The target was an acyl-CoA thioesterase, a type of enzyme that hydrolyzes acyl-CoA thioesters. Its site comprised an exposed β-strand, the loop following it and a neighboring tyrosine-rich patch. The binder was an 89-residue minibinder. All structures and binding effects described here were computed, and none was measured.

Target sequence: MKKARATFRVRYGETDRMGGVYYANYVAWFEMGRSALMREAGCPYSQLEKDGCILPVVEAYCKYRYPARYDDHLVMETWLTRLSKRDLTFSYRILRDGRVLAEGYTRHIPVDPEGRRICVPSHLFPLLEPYLDISGV

Starting binder sequence: GLDMKRFFEAWKKFDDVADEKGLEGPLSGEVKIYYSKKKKKFVIDDVLELKVGNLVLRVDLRGKPEEELNKLFNEFMEKAEKIIEKLKQ

The two are predicted to dock like this:
């Protein structure tokens, strides 16, 4: 099973965000992770959206363990824990020097540009299956 | 809403104290966001936890009415800030 890896530094603005829900920074980083996975897999979001498939988040979960700090070097690991014609779930792990700072998931359903529910395009399955973790079966 | 800047500041201070004293201090705070068909909007369920060594401070904000959320959060934060002061000296 493959995991997409992305690295980034925590920016000053991300540590100085005004009065939001504390999960917001980590959930925004999750988006970077799944975008990198989709790009690496050969099915970038930009192309999917041009093809009439939008994958909105309908559920997000984040568990925080340690705070990220300005200028930390972080690794985002992203993979899939569910892949079906009706939905898909990305899972995430954020690490600093091998320590897990946060982990979570986002669940997505495919819709058309009008917001109507559709199936996950079938051509995505062979592209995304390498990232699917089935070890919990 | 809740003053989450106050929580993040306390969280960082707990992590600093745990590191300085060689204590285990994983934060096990959780947040879940999902679309509620009943309310026709996204809902946030969260549990806040601050931990250093054997000392655990936790508040469960899931399903609480809005007027109760601020009270519970403020009580949690007052306790957290007192604990931080005690642990520093």
């Amino acid at each position: 099973m493959k995991k997409a890896r992305a690295t980034f530094r925590v920016r000053y603005g991300e540590t100085d965000r005004m009065g939001g829900v504390y999960y917001a920074n980590y959930v925004a980083w999750f988006e970077m992770g799944r975008s990198a996975l989709m790009r690496e897999a050969g099915c970038p979001y930009s192309q999917l959206e041009k093809d009439g498939c939008i994958l909105p988040v309908v559920e997000a979960y984040c568990k925080y363990r340690y705070p990220a700090r300005y200028d930390d070097h972080l690794v985002m690991e992203t993979w899939l824990t569910r892949l079906s014609k009706r939905d898909l779930t990305f899972s995430y792990r954020i690490l600093r020097d091998g320590r897990v700072l946060a982990e979570g998931y986002t669940r997505h359903i495919p819709v058309d540009p009008e917001g109507r529910r559709i199936c996950v395009p079938s051509h995505l399955f062979p592209l995304l299956e390498p990232y699917l973790d089935i070890s919990g079966v | 809403g809740l003053d989450m800047k106050r929580f993040f500041e306390a969280w960082k201070k707990f992590d600093d104290v745990a590191d300085e004293k060689g204590l285990e201090g994983p934060l096990s705070g959780e947040v879940k966001i999902y679309y509620s068909k009943k309310k026709k909007k996204f809902v946030i369920d969260d549990v806040l936890e601050l931990k250093v060594g054997n000392l655990v401070l936790r508040v469960d904000l899931r399903g609480k009415p809005e007027e109760e959320l601020n009270k519970l959060f403020n009580e949690f934060m007052e306790k957290a800030e007192k604990i931080i002061e005690k642990l520093k000296q």

In the starting model, the binder's first strand paired with the target strand, with binder G29, V31 and I33 making backbone hydrogen bonds to target Y64, C62 and A60. The binder's first helix set M4, F7 and F8 against target Y22 and laid W11 along target residues Y64 to P67. Binder D15 and D16 formed salt bridges with target R69. A script chose the substitutions, all in the binder, and each round was built on and compared with the current lead, the best design up to that point.

Round 1 tried P26T, which scored far above the starting design. The proline, in the binder's first strand, had rested against target Y66, and the threonine did the same. Nearby, binder W11 gained contact with target Y22 and a hydrogen bond to the backbone of target R65, while binder I33 and I44 lost contact with target Y23. Threonine suits β-strands and has the backbone NH that proline lacks, so it may have let this segment settle more comfortably against the target loop. The T26 variant became the current lead.

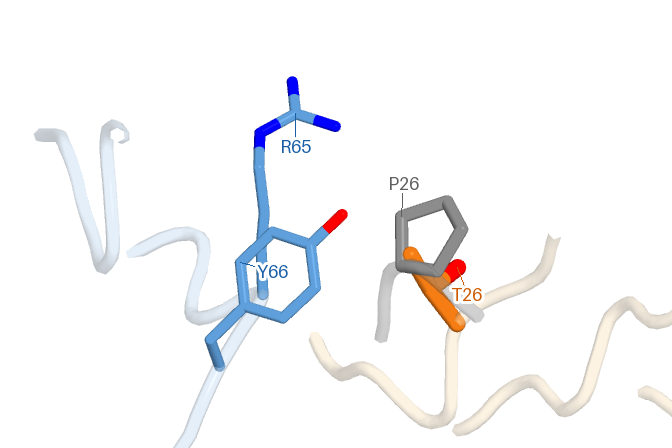
P26T beside target R65 and Y66, with the old side chain in gray, the new one in orange and target residues in blue. Dashes in these pictures mark polar contacts in a single prediction; the text counts only contacts that most of the models share.

Round 2 combined G25R+D46H and gave a poorer predicted binder. Binder G25 had only grazed target Y66. The arginine made a backbone hydrogen bond to it, but also brought a positive charge close to target R99. In the second strand, H46 leaned on target Y23, which the aspartate had hardly reached. Binder F8 gained contact with target Y23 and Y64, whereas T26 came off target Y66 and W11 off target Y22. Charge repulsion and the disturbed packing could have outweighed the gains, though the two substitutions could not be separated.

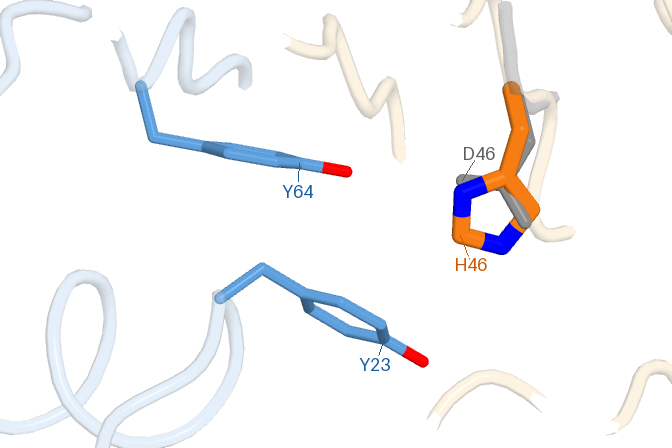
D46H shown with target Y23 and Y64.

In round 3, F7Y+G25Q was computed to be highly unfavorable. Binder F7 had sat against target Y22 and Y64, with G25 at the fringe of target Y66. The variant could not be placed reliably on the target, so there were no new contacts to interpret and no way to tell which substitution was responsible.

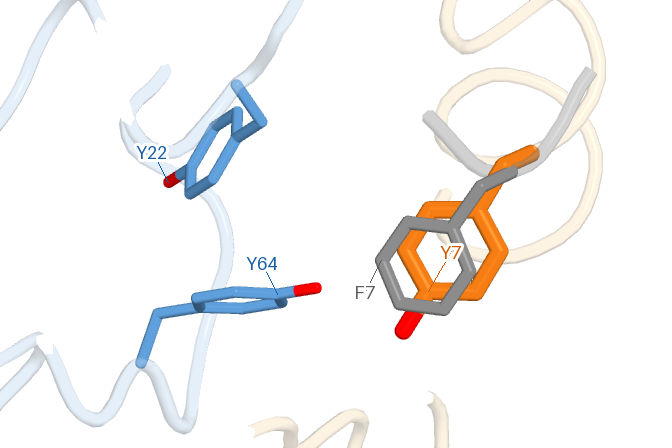
F7Y shown with target Y22 and Y64.

Round 4 made M4L+W11Y in the first helix, and the pair was predicted to be very harmful. L4 touched target V21, where the methionine had touched target Y22. Y11 kept most of the tryptophan's partners but lost target Y26, and its hydrogen bond went to the backbone of target Y66 instead of R65. The branched leucine or the redirected hydrogen bond might have shifted the helix, but these modest changes did not clearly account for so large a drop.

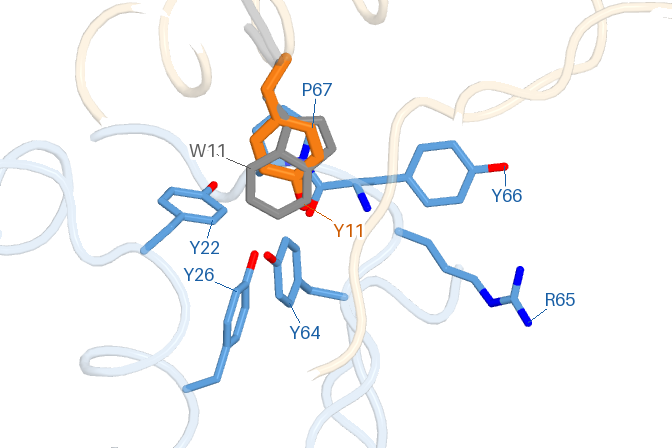
W11Y among target Y22, Y26, Y64, R65, Y66 and P67.

W11F+L69R, in round 5, scored about level with the current lead and was not kept. F11 still lay along target Y64 to P67, but lacked the tryptophan's contacts with target Y22 and Y26 and its hydrogen bond. Binder F7 also lost target Y64, and binder V31 lost its packing on target C62. Binder position 69, in the second helix, made no lasting contact as either residue. The tryptophan's extra reach and hydrogen bond therefore appeared dispensable.

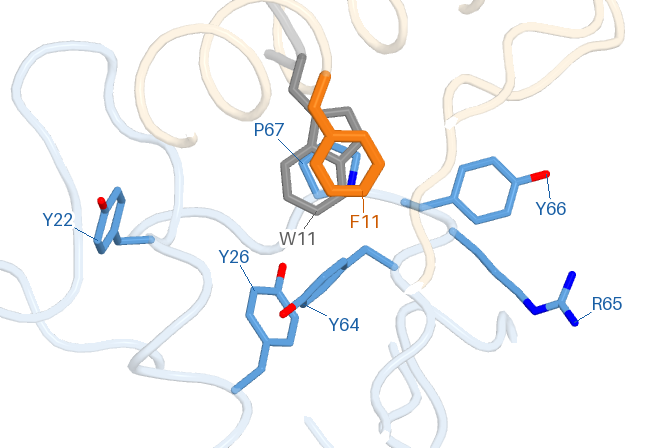
W11F among target Y22, Y26, Y64, R65, Y66 and P67.

Round 6 tested F7D+Y34T, which was expected to hurt binding severely. Binder F7 had packed against target Y22 and Y64, and binder Y34 against target E59. Without these rings, the model found no dependable arrangement for the complex. A charged aspartate between aromatic side chains would plausibly be costly to strip of water, although the shortening at position 34 may have contributed too.

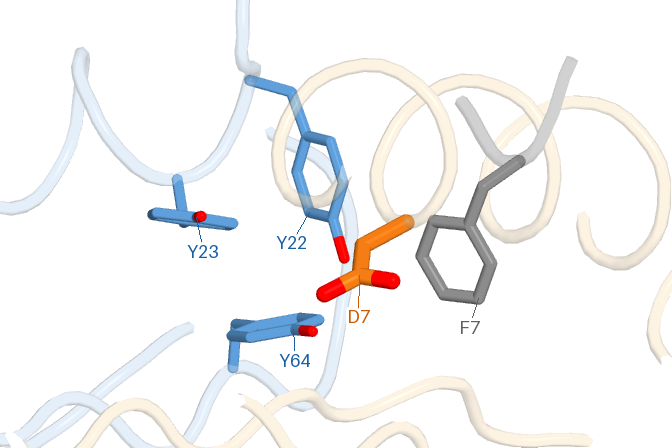
F7D with target Y22, Y23 and Y64, the variant overlaid on the earlier design's pose.

With D16S+E30M, round 7 scored far below the current lead. S16 gave up the aspartate's salt bridge to target R69. M30 still lay across target Y61 and K63, but could make neither the glutamate's hydrogen bond to the former nor its salt bridge to the latter. Binder D19 took up a salt bridge with target R69 and F8 reached target Y64, while K12 lost its packing on target P67 and R69, and F7 lost target Y64. Removing acids that faced basic target residues was a likely cause, with the share of each unknown.

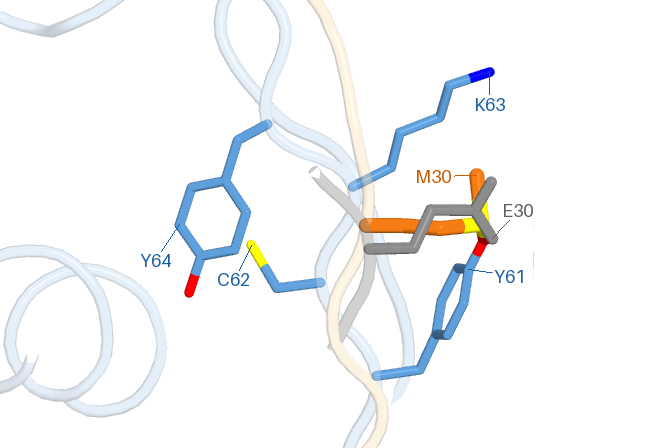
E30M shown with target Y61, C62, K63 and Y64.

Round 8 introduced W11M alone, and it was predicted to be helpful. Methionine kept the contacts along target Y64 to P67, while giving up target Y22, Y26 and the hydrogen bond to R65. Binder F8 now reached target M18 and Y64, and binder V31 reached target Y22, although K12 no longer packed against target R69. A slim, flexible side chain may have followed the loop while leaving its neighbors room to close in. The current lead now carried P26T+W11M.

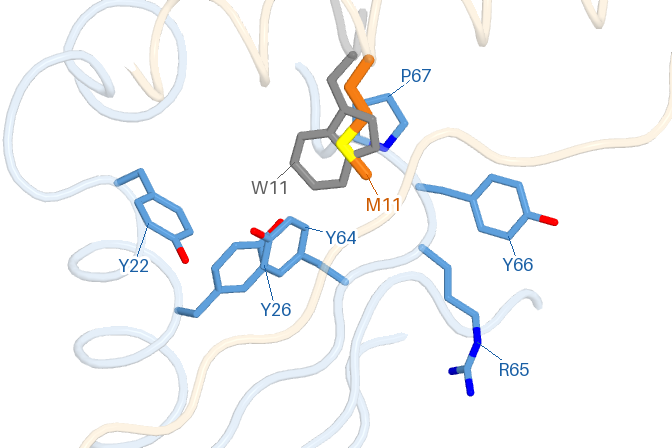
W11M among target Y22, Y26, Y64, R65, Y66 and P67.

In round 9, I33R was predicted to be harmless but no improvement, and was set aside. Like the isoleucine, the arginine touched target Y23 and held the backbone hydrogen bond to target A60. Binder E30 also gained a salt bridge to target K63. Strand pairing runs through the main chain, and the arginine's hydrocarbon stem could probably stand in for isoleucine against the tyrosine.

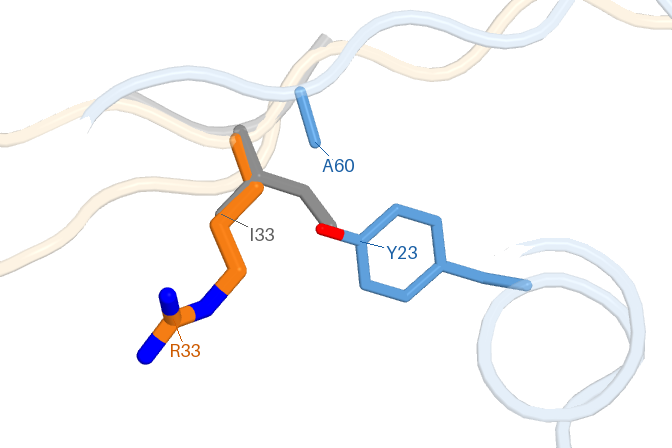
I33R shown with target Y23 and A60.

Round 10, E9K+N70E, left predicted binding essentially unchanged, and the current lead stood. Neither position 9 in the binder's first helix nor position 70 in its second had a persistent target contact before or after. Their charges presumably mattered little because they had no partner across the interface.

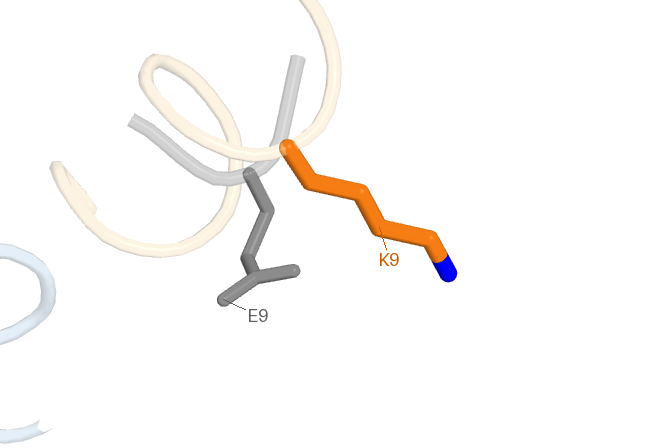
E9K, with no target residue near enough to be drawn.

D16Y+G29Y made round 11 a much poorer predicted binder. Y16 lost the salt bridge to target R69 and found nothing in its place. Y29 kept the glycine's backbone hydrogen bond to target Y64 and added packing against it. However, binder F7 lost target Y64, V31 lost target Y22, and K12 lost its backbone hydrogen bond to target R69. The new ring at position 29 may have crowded F7 away from its partner. As in round 7, the loss of D16 accompanied a steep fall without being isolated.

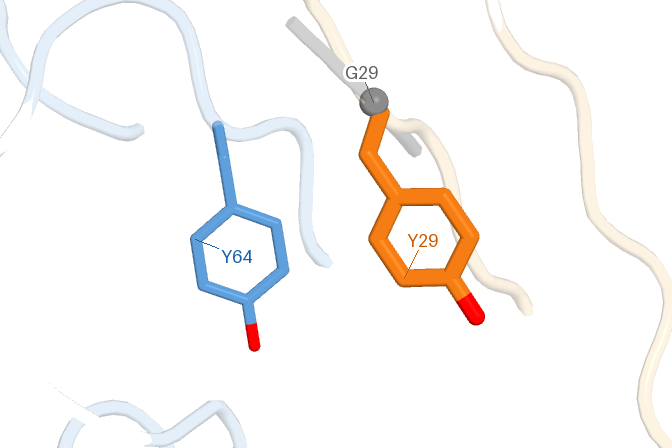
G29Y shown with target Y64.

Round 12 applied F7Y on its own, and the variant scored far below the current lead. Both rings packed against target Y64, so the contacts did not explain the difference. The only chemical addition was a hydroxyl, which may have been too bulky or too polar for a snug position. This result also suggested that F7Y could have been enough to cause the decline in round 3.

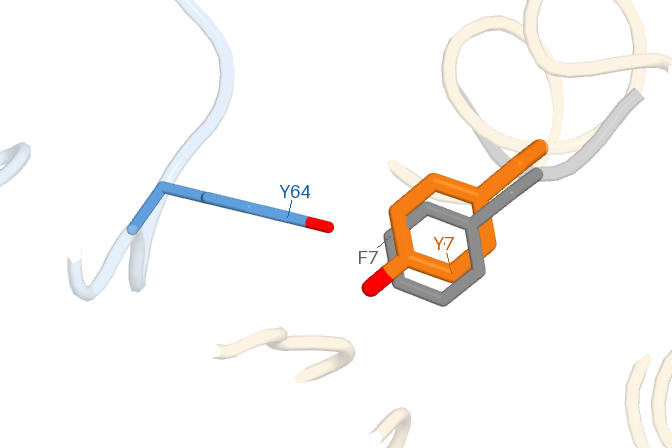
F7Y shown with target Y64.

Round 13 paired G22N+V31T, which was computed to be about neutral and was not carried forward. Binder position 22, in a loop, stayed clear of the target. T31 kept the valine's contact with target Y22 and its backbone hydrogen bond to target C62, but traded packing on C62 for hydrogen bonds to target Y22 and Y64. Threonine has nearly the shape of valine, and its new bonds may have just repaid the cost of burying a hydroxyl.

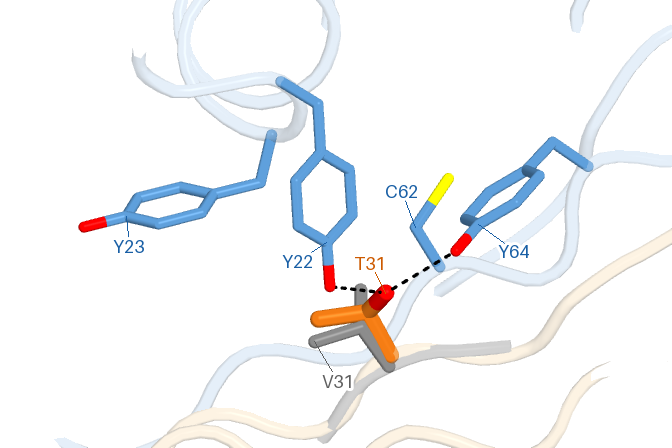
V31T shown with target Y22, Y23, C62 and Y64.

Y34F, in round 14, was expected neither to help nor to hurt, so the current lead kept its tyrosine. The phenylalanine rested on target E59 just as the tyrosine had. The hydroxyl at this strand position seemed to contribute little.

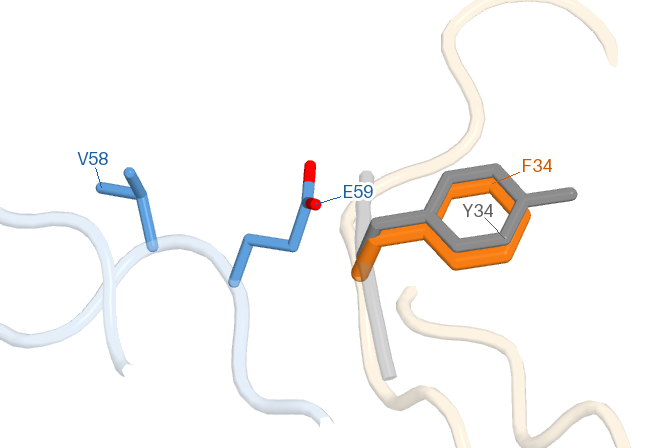
Y34F shown with target V58 and E59.

In round 15, M11Q scored on a par with the current lead, and methionine was retained. Glutamine held on to target Y66 and P67 but lost target Y64 and R65. That a polar residue of similar length did as well suggested that a slender, flexible shape mattered more here than hydrophobicity or the breadth of contact.

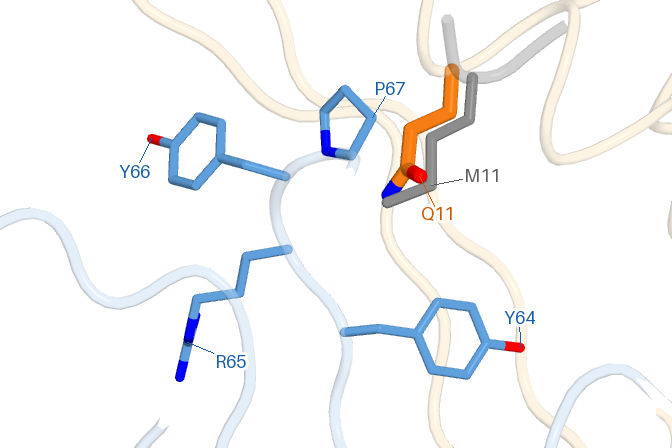
M11Q shown with target Y64, R65, Y66 and P67.

Round 16 made F42I+D46N in the binder's second strand, and the pair was computed to be favorable. F42 had only brushed target V58, and I42 had no stable target contact. D46 had hydrogen-bonded to target Y22, whereas N46 lay in slight contact with target Y23 and Y64. Elsewhere, binder M4 gained target Y23, F8 exchanged target M18 for V21, K12 regained target R69, and V31 lost target Y22. The benefit may have come indirectly, through a reseating of the helix, and could not be credited to either substitution alone. Both entered the current lead.

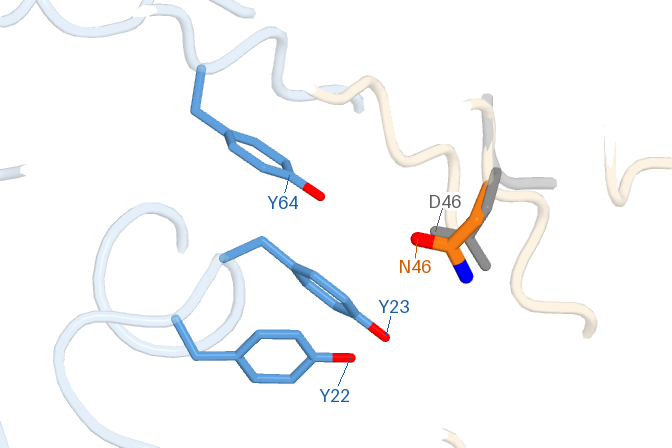
D46N shown with target Y22, Y23 and Y64.

The best design overall carried W11M+P26T+F42I+D46N. It was a far better predicted binder than the starting design, and its interface was modelled with confidence.

Final binder sequence: GLDMKRFFEAMKKFDDVADEKGLEGTLSGEVKIYYSKKKKKIVIDNVLELKVGNLVLRVDLRGKPEEELNKLFNEFMEKAEKIIEKLKQ

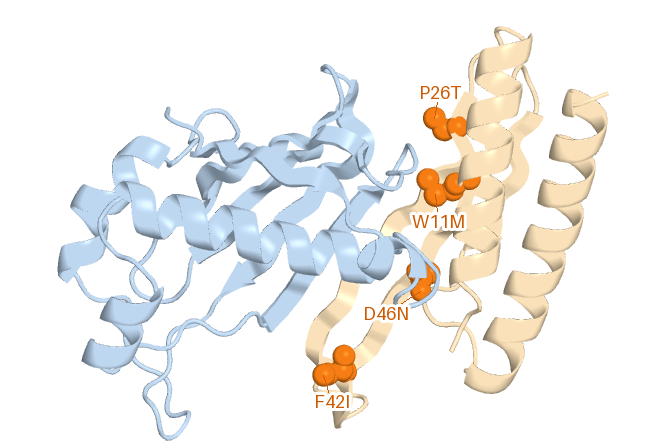
The whole final complex, with the target in pale blue, the binder in pale orange and the side chains that differ from the start as orange spheres.

The predictions favored a binder that paired with the target strand through the backbones of positions 29, 31 and 33, and laid a helix over the tyrosine patch and loop. On the strand, they preferred threonine to proline at 26, next to target Y66. They accepted valine or threonine at 31, isoleucine or arginine at 33, and either tyrosine or phenylalanine at 34. On the helix, they favored phenylalanine at 7 against target Y64 and a slender methionine or glutamine at 11 along target Y66 and P67, with M4 and F8 covering target V21 to Y23. The best design kept D15 and D16 facing target R69, E30 against target Y61 and K63, and K32 paired with target E59. I42 and N46 were favored as a pair.

The clearest thing to avoid was tyrosine at binder position 7. On the weaker evidence of paired substitutions, the predictions also argued against aspartate at 7, leucine at 4 together with tyrosine at 11, loss of the acids at 16 and 30, a bulky ring in place of G29, and a positive charge at 25 near target R99.